# Substitutions in a minibinder against a Burkholderiales DUF3293 domain-containing protein

The starting design is a helical, 80-residue minibinder that rests its second and fourth helices against a DUF3293 domain-containing protein from Burkholderiales. All structures are predicted, and every binding outcome is computed from them rather than measured.

Target sequence: MIIESIIDAGLQQSYRKTRYKVFGDKPLTLKVGEACPALAALHKRHCVDCSAFITACNPFGEDAGDIVNAERHADLGRELGHRSLASIEGLGEHPTNGWSGEASYVVFGLTLEAAKTLGSRLEQNAIVWTGADCVPELVLLR

Starting design: MSKLSPEAREAFEELKAEAEKDSSLSTFRYHLVLFLAREGGSKDELDEYEALVREAFKGDPKLLEMAKKVFEKFSERLKQ

In silico complex, binder last:
């Protein structure tokens, strides 16, 4: 049996409006449904054809607060390092709220199923996955 | 008179550099929160970081208002 997502359409649209910022020496912003040539360049630089934008913040979409979220973000970073997964720090930022955002990583080389597994283990509602077409895709996990 | 290690000062310079690349308040808040989670420890250290932020961003009152609230959160954590 296929179970429908419990994430309502309004929240899904919020995820689509979010700016998925990737930091670094040449920062870029991902938008769901919009091709990102700068990300394609990063995929080539890392010798991969896919990536996932994933947060550990606010499990189940519930505000965990700055200090807990910083701890969860650091734990995810250590996990990525231990797994030798190349990543760049980022931020999921809603365009109308200048003080909110979720610390995140873009993780290179994660297949869609590996990315879904990681996001689900981090208790997330969704991730953003980008394949060879370099068009970020919203992937609901619940 | 500085309470900050050379590594902590270098990390603060990285915070400044990231803020220059992107002036959004949420980006700055992200960098500040993570910086203080790694580097903040004592009240004296937090006060010195806040003074550094005030000097570095003195032309941006919205940023300074947000930063004050972040420093208050970390200061309250120390009392627990």
């Amino acid at each position: 049996m296929i179970i429908e997502s419990i994430i309502d359409a309004g929240l899904q649209q919020s995820y689509r409006k979010t700016r998925y910022k990737v930091f670094g020496d040449k920062p870029l912003t991902l938008k769901v449904g919009e091709a990102c040539p700068a990300l394609a360049a990063l995929h080539k630089r890392h010798c991969v054809d896919c990536s996932a934008f994933i947060t550990a913040c606010n499990p189940f979409g519930e505000d965990a607060g700055d200090i807990v979220n910083a701890e969860r973000h650091a734990d995810l970073g250590r996990e990525l390092g231990h797994r030798s997964l190349a990543s760049i720090e980022g931020l999921g930022e809603h365009p109308t709220n200048g003080w909110s955002g979720e610390a995140s990583y873009v993780v290179f080389g994660l297949t869609l199923e590996a990315a879904k597994t990681l996001g689900s283990r981090l208790e997330q509602n969704a991730i953003v996955w980008t394949g060879a077409d370099c068009v970020p895709e919203l992937v609901l996990l619940r | 008179m500085s309470k900050l290690s050379p590594e902590a000062r270098e990390a603060f310079e990285e915070l400044k550099a990231e803020a220059e690349k992107d002036s959004s308040l949420s980006t700055f808040r992200y960098h500040l929160v993570l910086f203080l989670a790694r580097e903040g420890g004592s009240k004296d250290e937090l006060d010195e970081y806040e003074a550094l932020v005030r000097e570095a961003f003195k032309g941006d009152p919205k940023l300074l208002e947000m930063a004050k609230k972040v420093f208050e959160k970390f200061s309250e954590r120390l009392k627990q």

Binder helix 2 crosses the target's strands, where binder Tyr30 lies against target Phe23, Leu91 and Ala103. Helices 2 and 4 both reach the target loop bearing Trp99 and the helical stretch from Asp66 to His73. Each trial modifies the best design so far and is compared with it; substitutions carry forward only where stated.

Trial 1. D22A leaves predicted binding about the same. Binder Asp22, in the loop before helix 2, forms a salt bridge with target Lys21, whereas alanine makes no lasting contact. Binder Ser23 gains a hydrogen bond to that lysine, which may compensate.

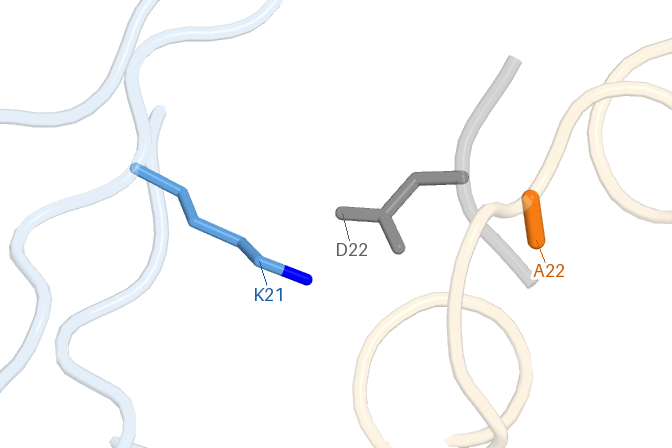
D22A beside target Lys21, with the old side chain gray, the new one orange and the target blue. Only one of the repeated predictions is pictured each time, with dashes for its possible hydrogen bonds; the text counts only contacts that most of the models share.

Trial 2. L25P comes out ahead in the prediction and is kept. Early in helix 2, proline rests against target Trp99 as leucine does, and binder Lys62 now meets that ring too. Proline restricts the backbone and is often tolerated at the start of a helix, so it may steady this contact.

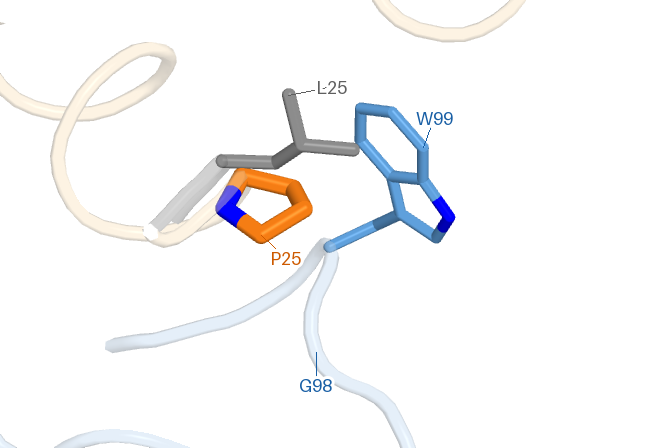
L25P with target Gly98 and Trp99.

Trial 3. With D22Y, Y30I and L63K, the modelled interaction gets much weaker. Binder Ile30 still touches target Leu91 and Ala103, but lacks tyrosine's contact with Phe23 and hydrogen bond to Glu89. Binder Tyr22 trades the salt bridge for contact with target Phe23, and position 63 in helix 4 loses a marginal contact with target Trp99. Losing the Tyr30 ring and hydroxyl is a plausible cause, though not an isolated one.

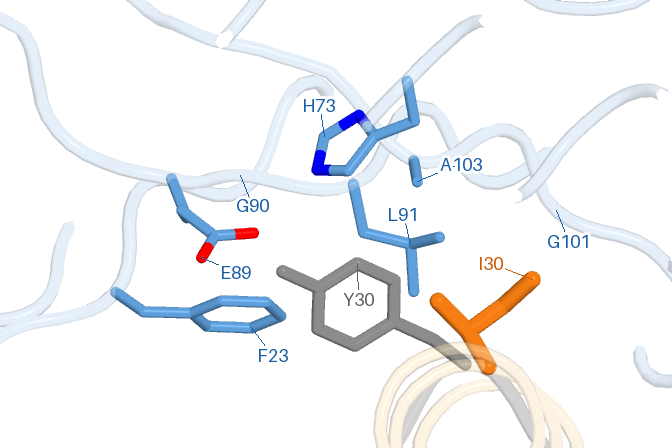
Y30I among target residues including Phe23, Glu89, Leu91 and Ala103.

Trial 4. P25A is predicted to be harmful. Binder Pro25 lies against target Trp99, while alanine here holds no steady contact. Proline's ring probably offers the broad indole a more dependable nonpolar surface than a methyl group does.

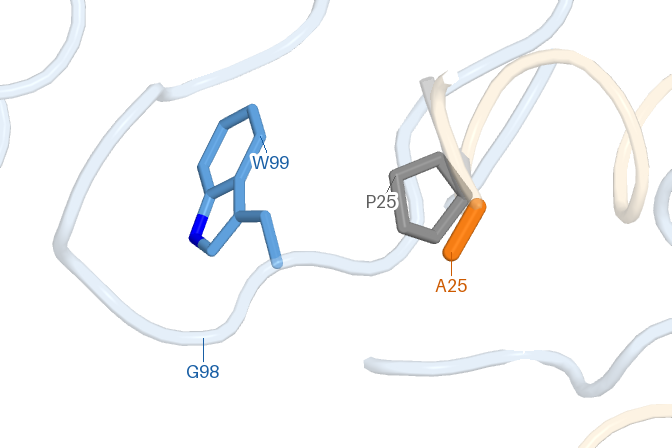
P25A with target Gly98 and Trp99.

Trial 5. D22L, V33T and L63F put the design far behind in the prediction. Binder Leu22 leaves target Lys21 for Glu89, Thr33 in helix 2 touches target Ile67 as well as Asp66, and Phe63 has no stable partner. The binder shifts, losing the Pro25 contact with target Trp99 and the hydrogen bonds from Ser24 and Ser26 to target Glu93. This displacement may explain the result, but cannot be assigned to one substitution.

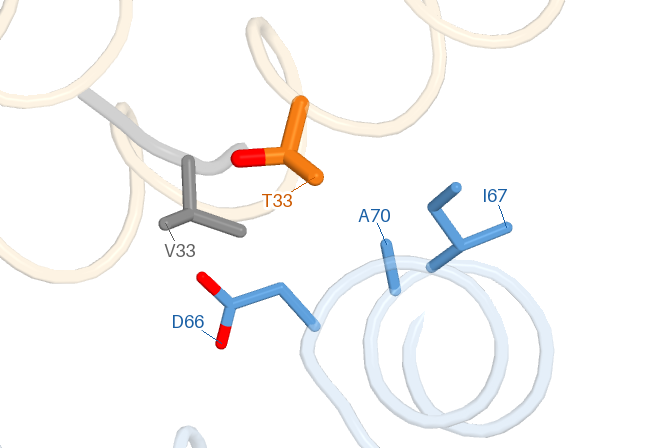
V33T with target Asp66, Ile67 and Ala70.

Trial 6. H31M, A37F and K62M are together predicted to be harmless, with no gain. In helix 2, binder Phe37 lies against target Ala70 and Glu71, where alanine only grazes Ala70. Like their predecessors, binder Met31 brushes target Phe23 and Met62 meets target Trp99. Added contact evidently need not improve a design.

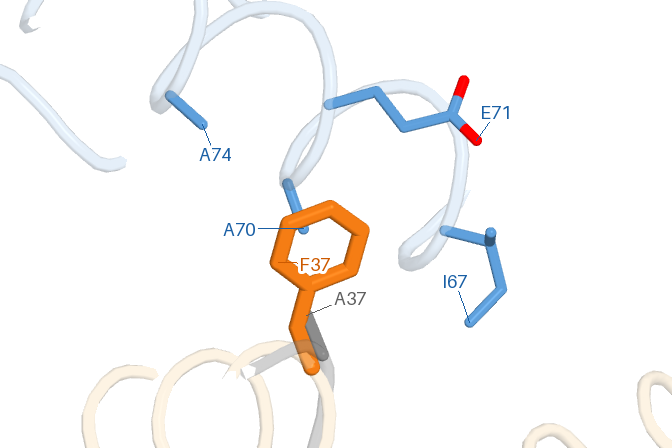
A37F near target Ile67, Ala70, Glu71 and Ala74.

Trial 7. With P25A, T27V and K73Q, the design is about as likely to bind, by the model. Binder Ala25 does reach target Trp99 this time. In helix 2, Val27 exchanges a hydrogen bond to target Lys21 for packing against Lys21 and Leu91, while keeping Phe23. In helix 4, Gln73 replaces a salt bridge to target Asp66 with hydrogen bonds. Since P25A alone is unfavorable, one or both companions may offset it.

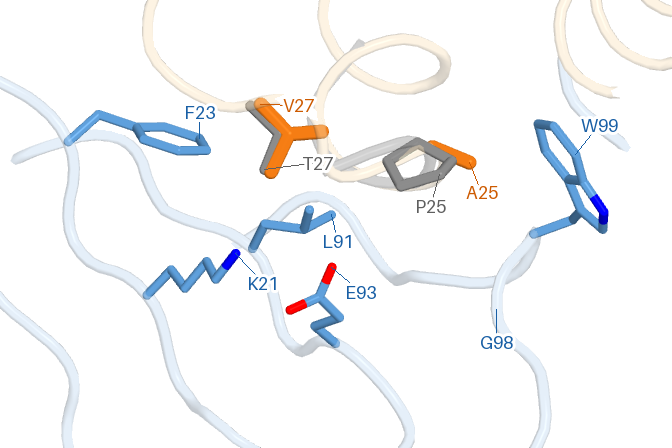
T27V and P25A with target residues including Lys21, Phe23, Leu91 and Trp99.

Trial 8. The design bearing T27F, K62W and R77Y is predicted to bind much more weakly. These positions still contact target Phe23, Trp99 and Ile67, respectively, but binder Phe27 cannot make threonine's hydrogen bond to target Lys21. Valine also lacks that bond in trial 7, so aromatic bulk or the removal of positive charge from helix 4 may matter more.

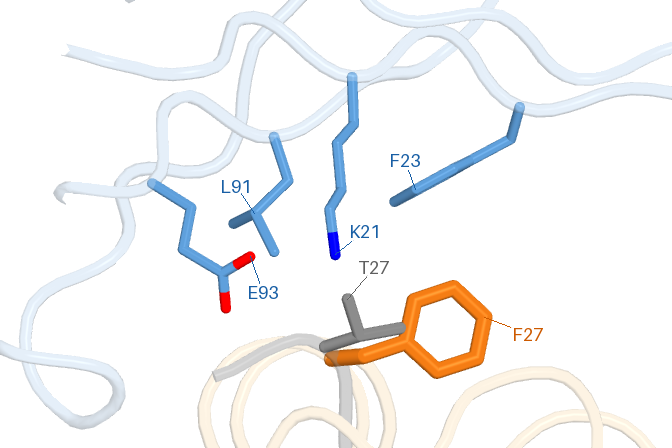
T27F with target Lys21, Phe23, Leu91 and Glu93.

Trial 9. S26T, L34F and R38E, all in helix 2, make binding far less likely, by the model. Binder Thr26 gains hydrogen bonds to the target loop's backbone but loses serine's bond to Glu93. Binder Phe34 keeps target His73 and loses Ala70. R38E removes a salt bridge to target Glu89 and may introduce repulsion. Any of these could contribute.

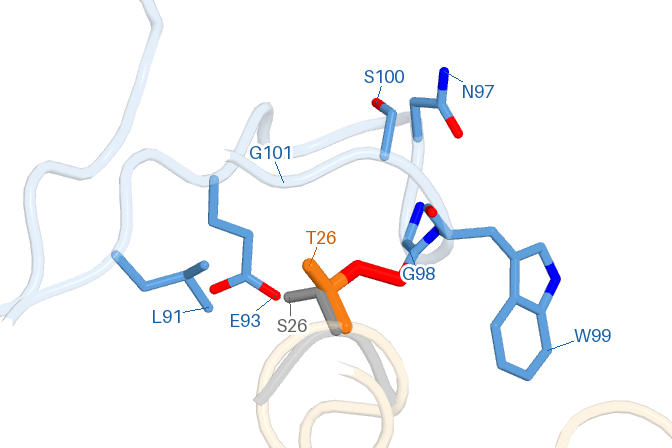
S26T with target residues including Glu93, Gly98 and Trp99.

Trial 10. With L34M, D44E and K73Q, the modelled interaction gets stronger, and all are kept. In place of lysine's salt bridge, binder Gln73 hydrogen-bonds to both the side chain and backbone of target Asp66, and also touches Ile67. An amide can both donate and accept hydrogen bonds, which may suit this site. Binder Met34 retains leucine's contacts with target Ala70 and His73, position 44 in helix 3 stays off the interface, and Thr27 gains a hydrogen bond to target Glu93. The credit belongs to the set.

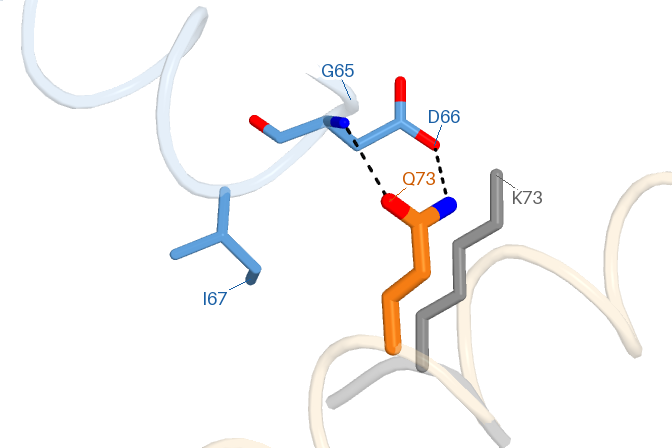
K73Q with target Gly65, Asp66 and Ile67.

Trial 11. L63R, S75R and R77K, all in helix 4, are predicted to tighten binding and carry forward. Binder Lys77 keeps arginine's contact with target Ile67 and adds a salt bridge to Glu71. Binder Arg63 just reaches target Trp99, position 75 remains without a partner, and the Thr27 bond to target Glu93 disappears. The bridge may help, although Arg77 also forms it in the starting design and no substitution is tested alone.

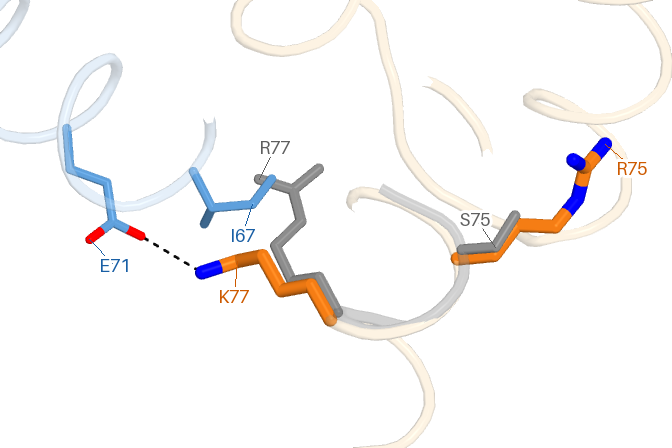
R77K and S75R with target Ile67 and Glu71.

Trial 12. E14K comes out level with the best design so far in the prediction. Neither side chain engages the target from helix 1, which probably explains why charge reversal is tolerated. Binder Thr27 regains its hydrogen bond to target Glu93 without evident benefit.

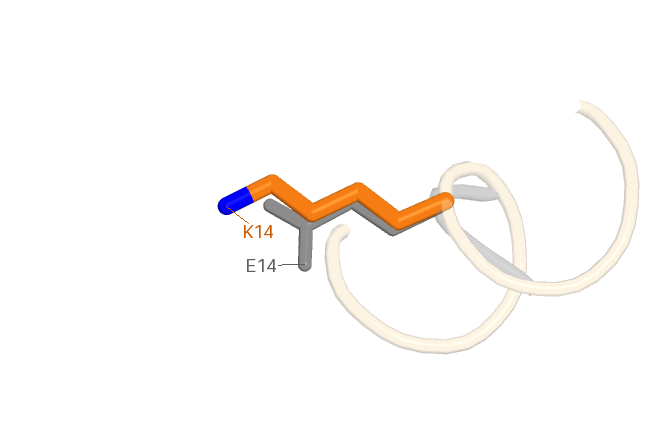
E14K, with no target residue near enough to draw.

Trial 13. D22W makes the design less likely to bind, by the model. Tryptophan gives up the salt bridge and lies against target Lys21, Phe23 and Pro27, while binder Ser26 exchanges contact with target Trp99 for Ser100. Alanine loses the same bridge harmlessly in trial 1, so the likelier problem is bulk in this binder loop.

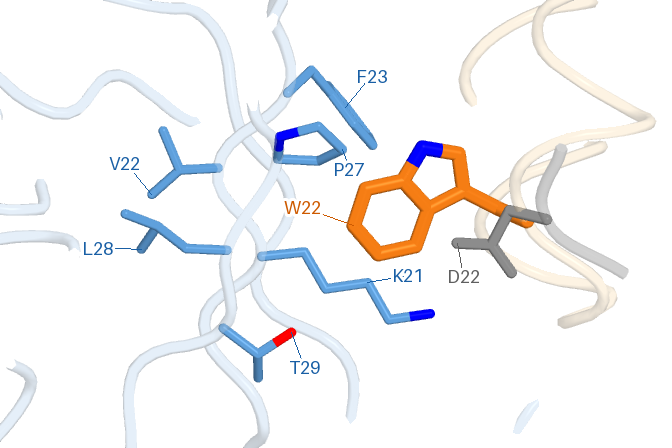
D22W with target residues including Lys21, Phe23 and Pro27.

Trial 14. L15F, S23P and F35T leave the modelled interaction essentially unchanged. These binder positions lie in helix 1, the following loop and helix 2, respectively. None holds a target contact before or after, consistent with the outcome.

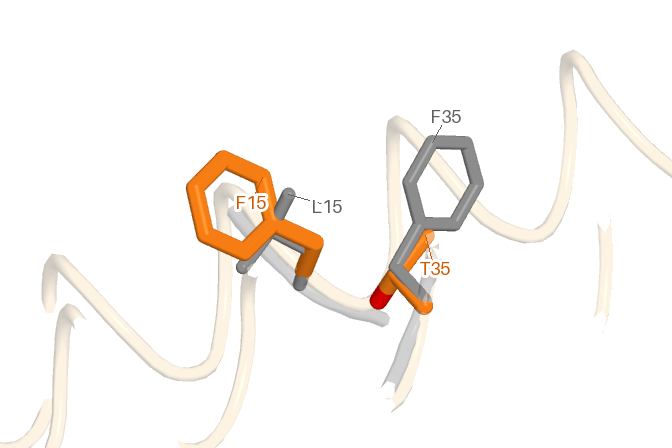
L15F and F35T, with no target residue close enough to show.

Trial 15. L15F and F35T, now joined by K68E, are predicted to be neutral. Binder position 68 in helix 4, like the other two, has no lasting target contact with either side chain. The bond from binder Thr27 to target Glu93 reappears, again without apparent advantage.

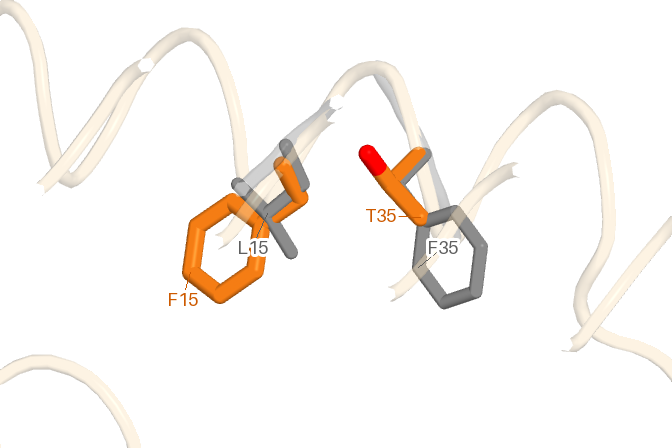
L15F and F35T, with no target residue within drawing range.

Trial 16. T27S, R63F and K77Q come out behind in the prediction. Binder Ser27 loses the hydrogen bond to target Lys21 and only skims Phe23, perhaps for want of threonine's methyl group. Neutral Gln77 keeps target Ile67 but cannot form the salt bridge to Glu71, and Phe63 loses a faint contact with target Trp99. The bridge from binder Arg38 to target Glu89 also goes. The costs of these losses cannot be separated.

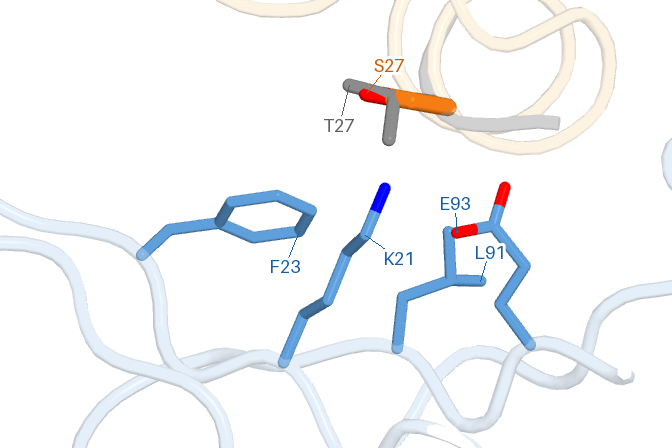
T27S with target Lys21, Phe23, Leu91 and Glu93.

Trial 17. P25H, S26F and V33K are together predicted to be very harmful. Beforehand, binder Pro25 and Ser26 fit against target Gly98 and Trp99, Ser26 hydrogen-bonds to target Glu93, and Val33 touches target Asp66. The altered binder cannot be placed reliably, so its contacts offer no explanation. Crowding against the target loop is one possibility.

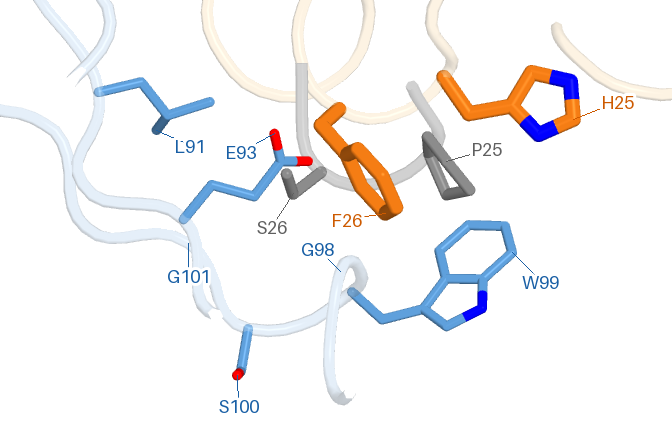
S26F and P25H with target residues including Glu93, Gly98 and Trp99.

The best design overall comes from trial 11 and carries L25P, L34M, D44E, L63R, K73Q, S75R and R77K. It is far ahead of the starting design in the prediction, and its interface is modelled with confidence.

Final design: MSKLSPEAREAFEELKAEAEKDSSPSTFRYHLVMFLAREGGSKEELDEYEALVREAFKGDPKRLEMAKKVFEQFREKLKQ

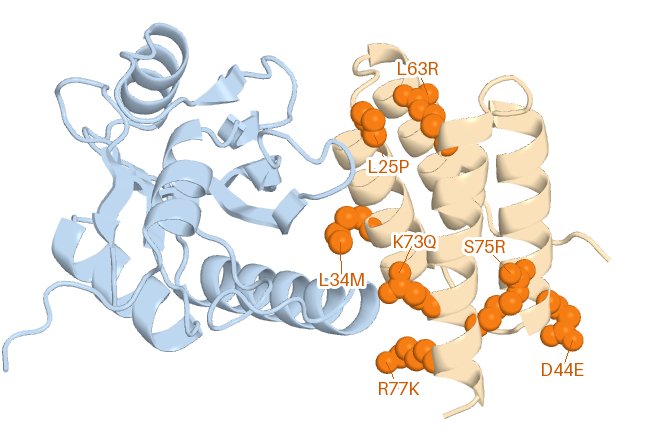
The final complex, with the target pale blue, the binder pale orange and side chains that differ from the start as orange spheres.

Against this target, the predictions favor an interface carried by binder helices 2 and 4. The clearest preference is for proline at 25, against target Trp99. Combined substitutions suggest keeping small hydroxyl-bearing residues next to it, Ser26 for target Glu93 and Thr27 for target Lys21 and Phe23, along with Tyr30, which covers the nonpolar strand surface and bonds to target Glu89.

Along the target's helical stretch, the favored binder places nonpolar Val33, Met34 and Phe74, and engages target Asp66 through Arg29 and the Gln73 amide. Its positively charged Arg38 and Lys77 pair with target Glu89 and Glu71, respectively.

The predictions disfavor tryptophan at binder position 22 and, less certainly, aromatic bulk at 26 or 27, loss of the ring at 30, and negative charge at 38. Substitutions confined to positions away from the interface make little predicted difference.